Engineer: The target is a bacterial CBS domain-containing protein. Its site is mostly helical, a hydrophobic patch bordered by charged side chains. The binder is a nanobody, numbered sequentially rather than by an antibody scheme.

Target: MAAVREVMSETLFTVSPSTTVGEAVALMAQHRVGSMLVMDGTKLAGIFTERDTVRAISQSHDAPSHEVSSWMTQEPMTVGPDEQVEDALKTMLDNGFRHLPVVKDGEVIGIVSIRDLAG

Starting nanobody: QVQLVESGGGLVQAGGSLRLSCAASGFTISNYNAWWYRQAPGKEREWVAAIEADDDLTWYADSVKGRFTISRDNAKNTVYLQMNSLKPEDTAVYYCNVVHVDGSGRRLNYWGQGTQVTVSA

Predicted structure:
């Protein structure tokens, strides 16, 4: 059985809580990623995703000027690098998440998407 | 009234096939991630297949890969499990489980009552 570390992305794309939705979306487009980790110093404050962007724009026309902290998933669920892919999949599907930060010893070391688990 | 009902179980010889159905009523299954689980007598319930709502991505337990296929027909509001090349070890009660988290963060989670599958040697 595969471990999360075998399928995760180790390249982290981060923003601060005060980064605007518009800025975060521009970074997601530039880097061709579906999510940004929201870091407050060394602390993982949240995760901001394409789905959060769609939800924000659908509810507020002015959403691109809002801070990501207003629309992100706060204190997101995480997984460890040694956890099994099947357990991460269950977490994603049972909670409606498409991305999970990977944390070891309190440090974010990667991110896994539900598409990374396909196949 | 919200209901999730499995059907299609029965007795089958080893090597045979069955198609299980999981029909939803009182809600629309298309937004839900779906699981098939099974529980053999004296064993813990285990997952066997999953299908994801947005992109229809599918996953299978190692014990059933290549033999079972999960699918969904949104027009019929039903999730299926096609089970081929059945083995006595597949004998269990099979359960359908569906999960959706709505826009407000509310988790909607429904289970069926189960359908018995018995595979004779």
């Amino acid at each position: 059985m595969a471990a999360v570390r075998e399928v995760m992305s180790e390249t982290l794309f981060t923003v601060s809580p005060s980064t605007t939705v518009g800025e975060a979306v521009a970074l997601m487009a530039q880097h061709r990623v579906g999510s940004m980790l929201v870091m407050d110093g060394t602390k993982l404050a949240g995760i901001f995703t394409e789905r959060d962007t769609v939800r924000a724009i659908s509810q507020s026309h002015d959403a691109p000027s809002h801070e990501v902290s207003s629309w992100m998933t706060q204190e997101p669920m995480t997984v460890g690098p040694d956890e099994q892919v099947e357990d991460a999949l269950k977490t994603m599907l049972d909670n409606g998440f498409r991305h999970l930060p990977v944390v070891k010893d309190g440090e974010v070391i990667g991110i896994v998407s539900i598409r990374d688990l396909a196949g | 009234q919200v209901q999730l009902v499995e059907s299609g179980g029965g007795l089958v010889q080893a090597g045979g096939s069955l198609r299980l159905s999981c029909a939803a009523s009182g809600f629309t299954i298309s937004n839900y991630n779906a699981w098939w689980y099974r529980q053999a007598p004296g064993k813990e319930r285990e997952w066997v297949a999953a299908i994801e709502a947005d992109d229809d991505l599918t996953w299978y337990a190692d014990s059933v890969k290549g033999r079972f296929t999960i699918s969904r027909d949104n027009a019929k509001n039903t999730v299926y499990l096609q089970m081929n090349s059945l083995k006595p070890e597949d004998t269990a009660v099979y359960y359908c489980n569906v999960v959706h988290v709505d826009g407000s963060g509310r988790r909607l989670n429904y289970w069926g009552q189960g359908t018995q599958v018995t595979v004779s040697a």

Analyst: Every structure and binding effect here, however plausible, is computed rather than measured.

Engineer: What do the nanobody swaps Asn33Ile, Asp55Trp and Arg107Asn do together?

Analyst: Asn33 in CDR1 and Arg107 in CDR3 hydrogen-bond to the target backbone at Leu93 and Asp94 respectively. Asp55 in CDR2 forms salt bridges with target Arg98 and Arg115. The trio is predicted to diminish binding sharply. No reliable complex emerges, perhaps because those polar links are disrupted.

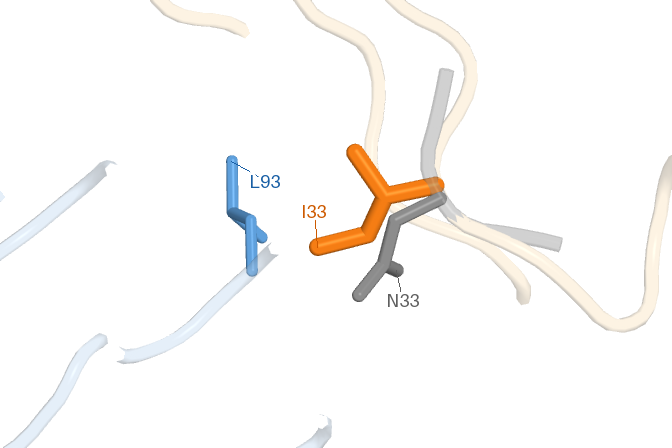
Asn33Ile is overlaid on the starting pose beside target Leu93, with the old side chain gray, the new one orange and the target blue. The close-ups each come from a single predicted structure, whose polar contacts are dashed; a bond that most other predictions lack is treated as absent in the text.

Engineer: And Ala50Val, Asp54Ala and Leu57Gly, all in CDR2?

Analyst: Ala50 grazes target Leu93, Asp54 pairs with target Arg98, and Leu57 rests on target Arg115. These swaps are expected to reduce affinity greatly. The pose is uncertain, but lost charge and packing could both contribute.

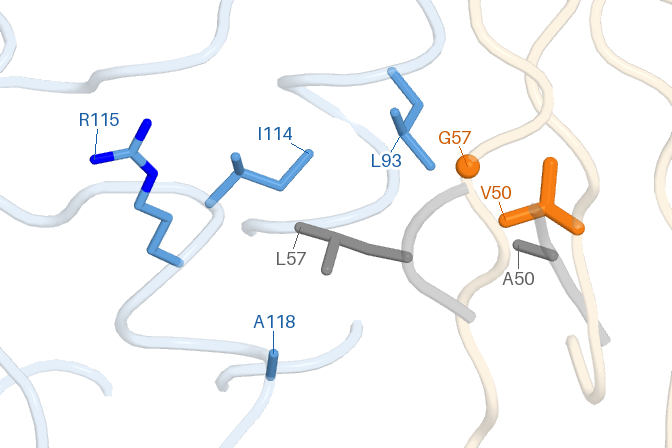
Ala50Val and Leu57Gly appear with target Leu93, Ile114, Arg115 and Ala118.

Engineer: What about Asn33Arg, Gly103Ala and Arg107Leu?

Analyst: Asn33 and Arg107 bond to the target backbone, while Gly103 only brushes target Arg55. This round is predicted to diminish binding severely, leaving no dependable pose. Arginine may crowd position 33, and leucine's side chain cannot hydrogen-bond.

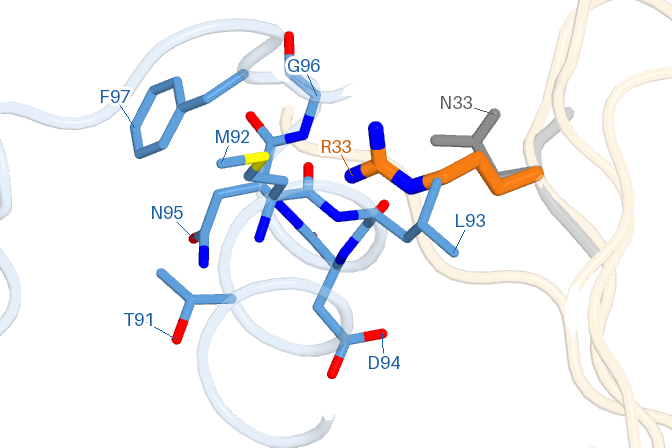
Asn33Arg is overlaid on the starting pose near target Thr91 through Phe97.

Engineer: How do Trp59Ile, Val99Ile and Val101His fare?

Analyst: Trp59 in CDR2 covers the target's hydrophobic patch of Leu89, Leu93, Ile114, Leu117 and Ala118, and bonds to Leu117's backbone. In CDR3, Val99 and Val101 lie against target Asp94 and Asn95 respectively. The combination is expected to reduce affinity substantially. No placement is convincing; poorer coverage of the patch is one possible cause.

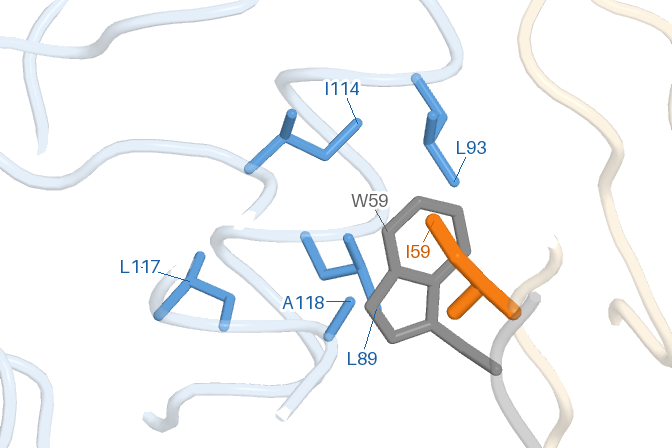
Trp59Ile is shown with target Leu89, Leu93, Ile114, Leu117 and Ala118.

Engineer: And Trp59Tyr alone?

Analyst: It replaces the indole on that patch with a phenol, and is predicted to diminish binding sharply. The geometry is unresolved, though a hydroxyl may be costly to bury among nonpolar side chains.

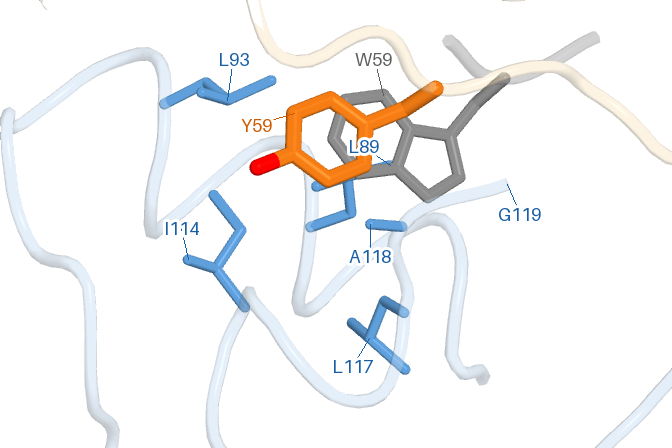
Trp59Tyr appears with target residues including Leu89, Leu117 and Gly119.

Engineer: What follows from Asn33Phe, Asp54Trp and Asp55Glu?

Analyst: Asn33 sits on target Leu93, both aspartates pair with target Arg98, and Asp55 also reaches target Arg115. Together the swaps are expected to reduce affinity greatly. The complex is uncertain, but bulky rings may suit these polar positions poorly.

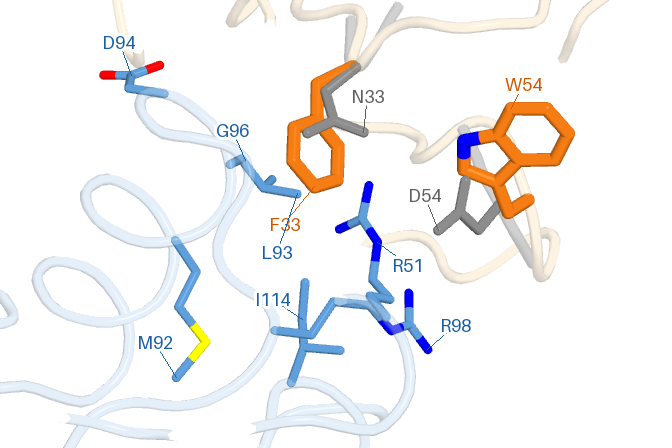
Asn33Phe and Asp54Trp are overlaid on the starting pose near target Arg51, Leu93 and Arg98.

Engineer: What about Trp59Phe?

Analyst: Trp59 supplies both patch coverage and the bond to target Leu117. This swap is predicted to boost binding, and it enters the parent sequence, the best design so far. Phe59 keeps the packing without the bond, and framework Trp47 gains contact with target Leu89. Nonpolar fit apparently matters more here than that hydrogen bond.

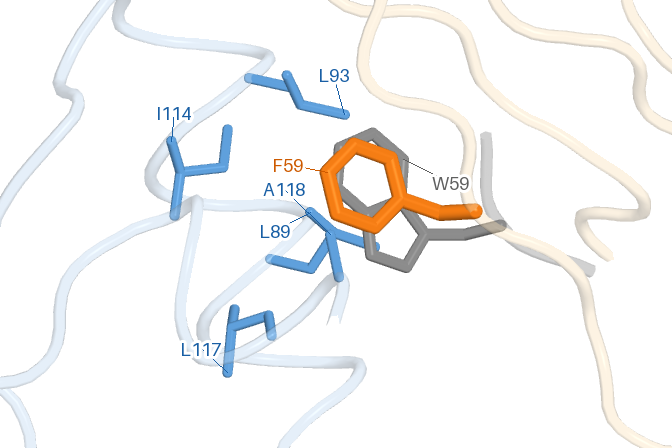
Trp59Phe is shown against target Leu89, Leu93, Ile114, Leu117 and Ala118.

Engineer: And Phe59Leu?

Analyst: Phe59 spans the hydrophobic patch, and leucine there is expected to reduce affinity steeply. No trustworthy pose results. Hydrophobicity alone seems insufficient without a broad, flat ring.

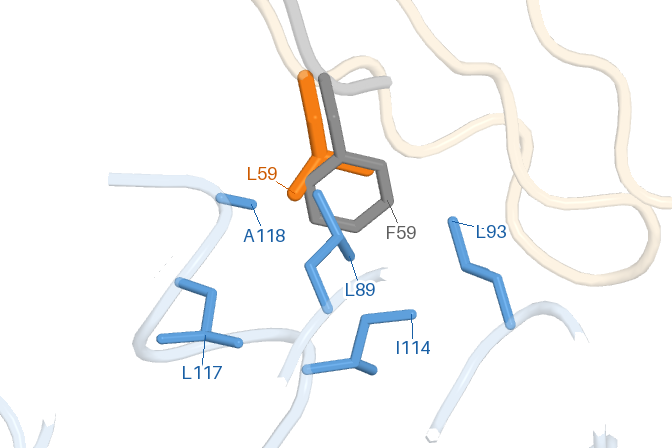
Phe59Leu appears with target Leu89, Leu93, Ile114, Leu117 and Ala118.

Engineer: What does Trp35Tyr do in CDR1?

Analyst: Trp35 leans on target Lys90 and Leu93 and hydrogen-bonds to Asp94. Predicted binding is essentially unchanged, so the parent sequence keeps tryptophan. Tyr35 retains Leu93, loses Lys90, and bonds to Asp94's side chain and backbone. Binder Arg107 loses its bond, while Thr58 gains a backbone bond to target Gly119. The gains and losses may cancel.

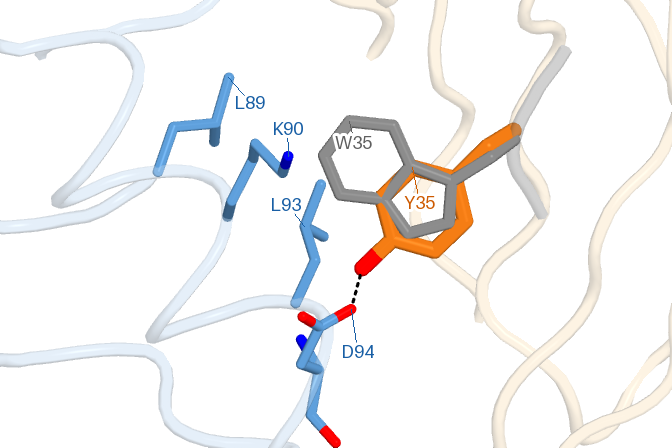
Trp35Tyr is shown with target Leu89, Lys90, Leu93 and Asp94.

Engineer: How about Glu52Asn, Asp54Ser and Phe59Met?

Analyst: In the parent sequence, Glu52 pairs with target Arg51 and Arg98 and touches Leu93 and Ile114. Asp54 now pairs with Arg51, and Phe59 covers the patch. This round is predicted to diminish binding heavily, with no clear pose. Losing the acids, the ring or both could explain it.

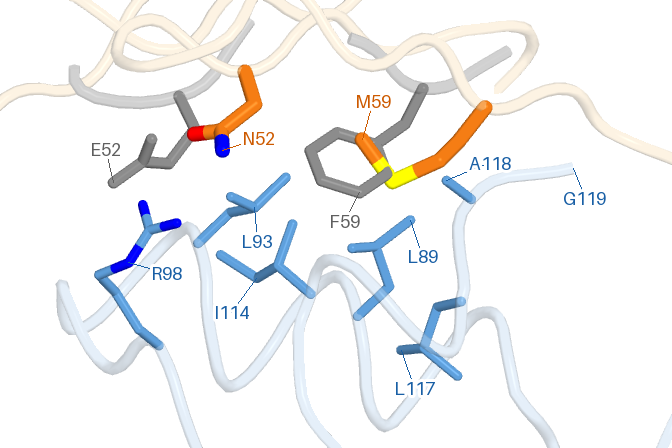
Phe59Met and Glu52Asn appear with target residues including Leu93, Arg98 and Ile114.

Engineer: And Asn33Asp by itself?

Analyst: Asn33 nestles against target Leu93 and bonds to its backbone. The swap is expected to reduce affinity drastically. No reliable structure shows why, but aspartate has nearly the same shape and cannot donate a hydrogen bond, suggesting that the amide matters.

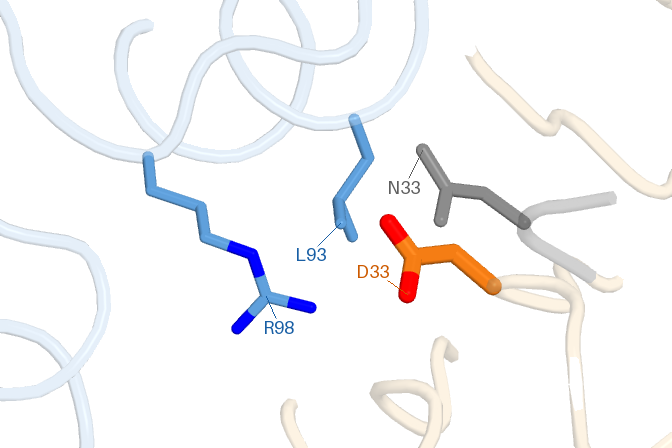
Asn33Asp is shown beside target Leu93 and Arg98.

Engineer: What about Arg107Tyr?

Analyst: Arg107 bonds to the backbone of target Asp94. Replacing it is predicted to diminish binding greatly. Tyr107 hardly reaches Asp94, and a new backbone bond between binder Thr58 and target Gly119 apparently cannot compensate.

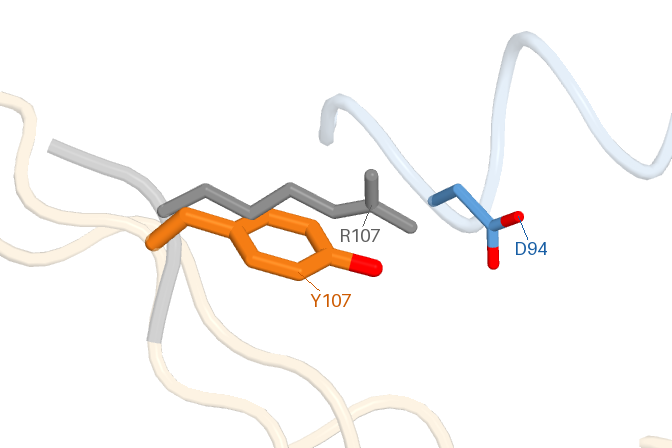
Arg107Tyr appears beside target Asp94.

Engineer: What happens with Trp35Asp, Phe59Tyr and Val99Tyr?

Analyst: Trp35 contacts target Lys90, Leu93 and Asp94, Phe59 covers the patch, and Val99 meets Asp94. The set is expected to reduce affinity severely. Tyr59 still covers the patch, but Asp35 only skims Lys90, and Tyr99 only skims Leu93. Binder Asn33 loses Leu93, Trp47 trades target Glu86 for Lys90, and binder Thr58 and Tyr60 pick up target Gly119. A loosened hold around Leu93 and Asp94 probably contributes.

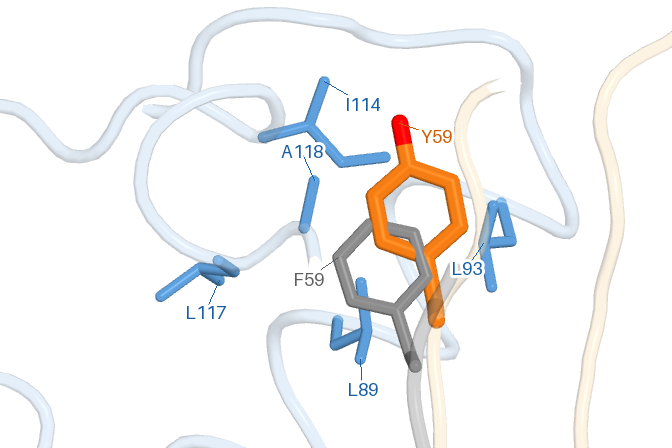
Phe59Tyr is shown with target Leu89, Leu93, Ile114, Leu117 and Ala118.

Engineer: And Asp55Leu, Phe59Ile and Arg107Thr?

Analyst: Asp55 bridges target Arg98 and Arg115, Phe59 lies on the patch, and Arg107 bonds to target Asp94. Changing all three is predicted to diminish binding sharply. No credible complex forms, plausibly because several anchors go at once.

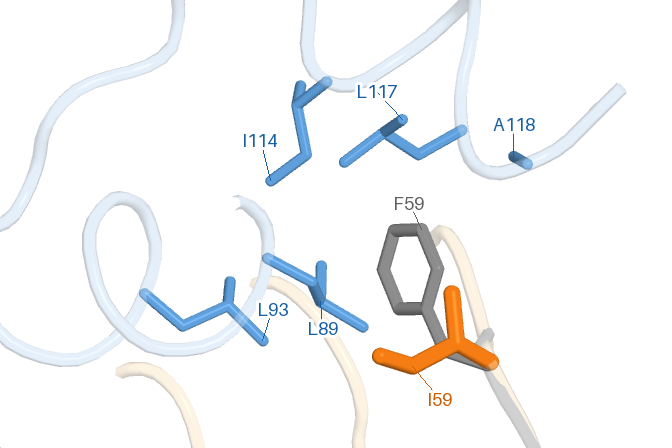
Phe59Ile is overlaid on the parent pose near target Leu89, Leu93 and Ile114.

Engineer: What does Leu57Val do?

Analyst: Leu57 now lies against target Ile114, Arg115 and Ala118. Valine is expected to reduce affinity greatly. Its placement is uncertain, but it may be too short to reach that surface.

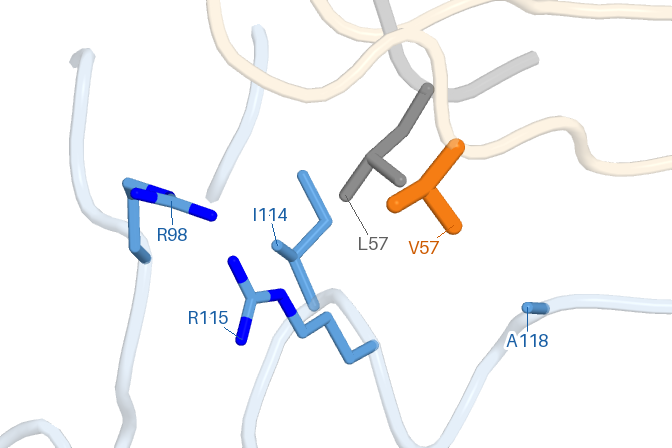
Leu57Val appears with target Arg98, Ile114, Arg115 and Ala118.

Engineer: And Leu57Trp?

Analyst: Starting from the same leucine contacts, this is predicted to diminish binding, though less severely. Trp57 keeps target Arg115 and Ala118 but loses Ile114, and binder Asp55 loses its salt bridge to Arg115. Leucine's intermediate size seems to fit better than either replacement.

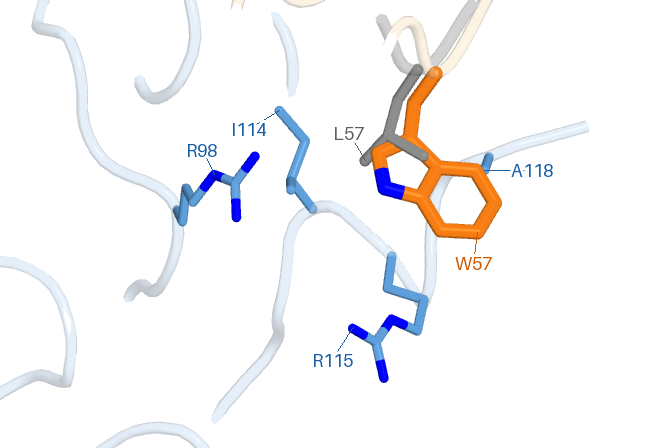
Leu57Trp is shown with target Arg98, Ile114, Arg115 and Ala118.

Engineer: How about Asp54Glu, Asp56Gly and Gly103Asp?

Analyst: Asp54 pairs with target Arg51, while Asp56 and Gly103 have no lasting target contact in the parent sequence. These swaps are expected to enhance affinity, and all are carried forward. Glu54 bridges both Arg51 and Arg98 and lies along Arg98. Gly56 still lacks a steady partner, Asp103 grazes target Arg55, and Phe59 loses target Leu93. Glutamate's longer reach is a plausible cause, but no swap is isolated.

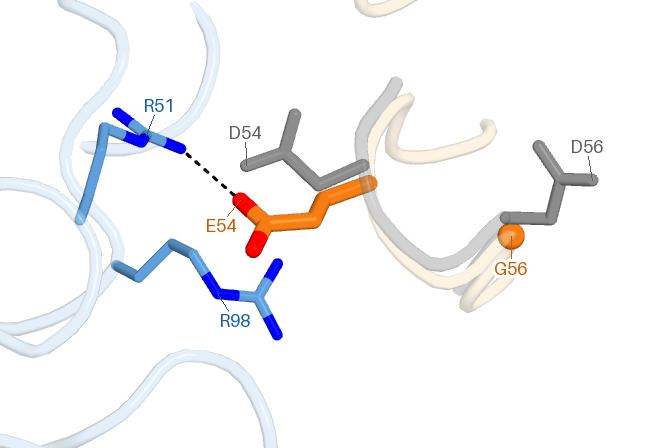
Asp54Glu and Asp56Gly appear with target Arg51 and Arg98.

Engineer: What about Asn33Tyr, Trp35Tyr and Phe59Met?

Analyst: Asn33 holds target Leu93, Trp35 contacts target Lys90, Leu93 and Asp94, and Phe59 covers the rest of the patch. This round is predicted to diminish binding greatly, with no settled pose. Since Trp35Tyr alone is roughly neutral in an earlier parent sequence, the other two swaps are likelier causes.

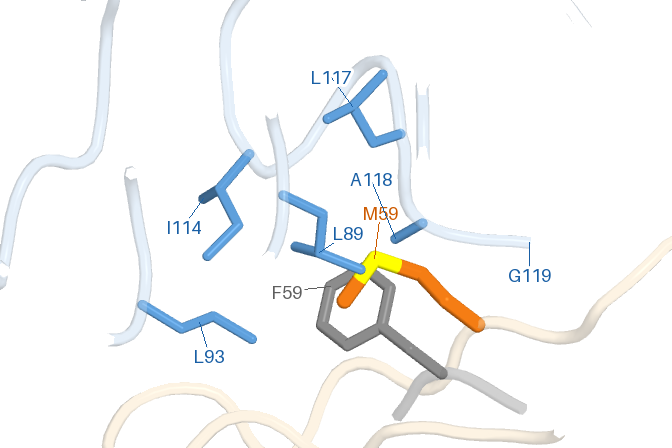
Phe59Met is shown with target residues including Leu89, Ile114 and Leu117.

Engineer: Which design comes out best overall?

Analyst: The one carrying Asp54Glu, Asp56Gly, Trp59Phe and Gly103Asp. Together they are expected to enhance affinity greatly over the start, with moderate confidence in the modelled interface.

Final nanobody: QVQLVESGGGLVQAGGSLRLSCAASGFTISNYNAWWYRQAPGKEREWVAAIEAEDGLTFYADSVKGRFTISRDNAKNTVYLQMNSLKPEDTAVYYCNVVHVDDSGRRLNYWGQGTQVTVSA

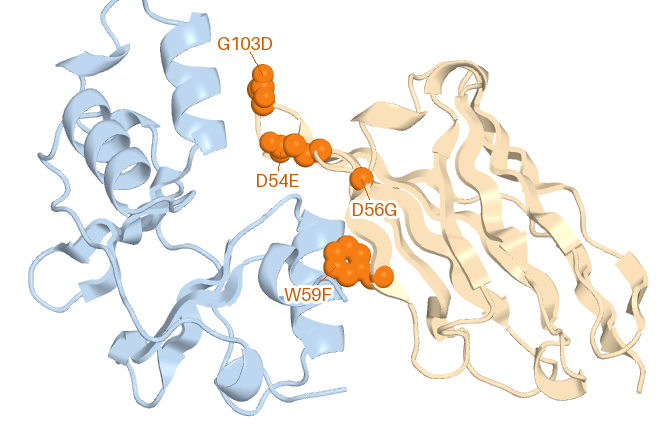
The whole complex shows the target in pale blue and the nanobody in pale orange, with side chains that differ from the start as orange spheres.

Engineer: So what does this target want from a binder?

Analyst: The predictions favor a nonpolar aromatic ring at binder position 59, with phenylalanine ahead of tryptophan, and leucine at 57 against target Ile114, Arg115 and Ala118. They favor acids at 52, 54 and 55 facing the target's cluster of Arg51, Arg98 and Arg115, although that evidence comes from combined swaps. Around target Leu93 and Asp94, they favor the hydrogen-bond donors Asn33 and Arg107, plus a hydrogen-bonding aromatic at 35, either tryptophan or tyrosine. They argue against tyrosine or an aliphatic side chain at 59, valine or tryptophan at 57, aspartate at 33 and tyrosine at 107.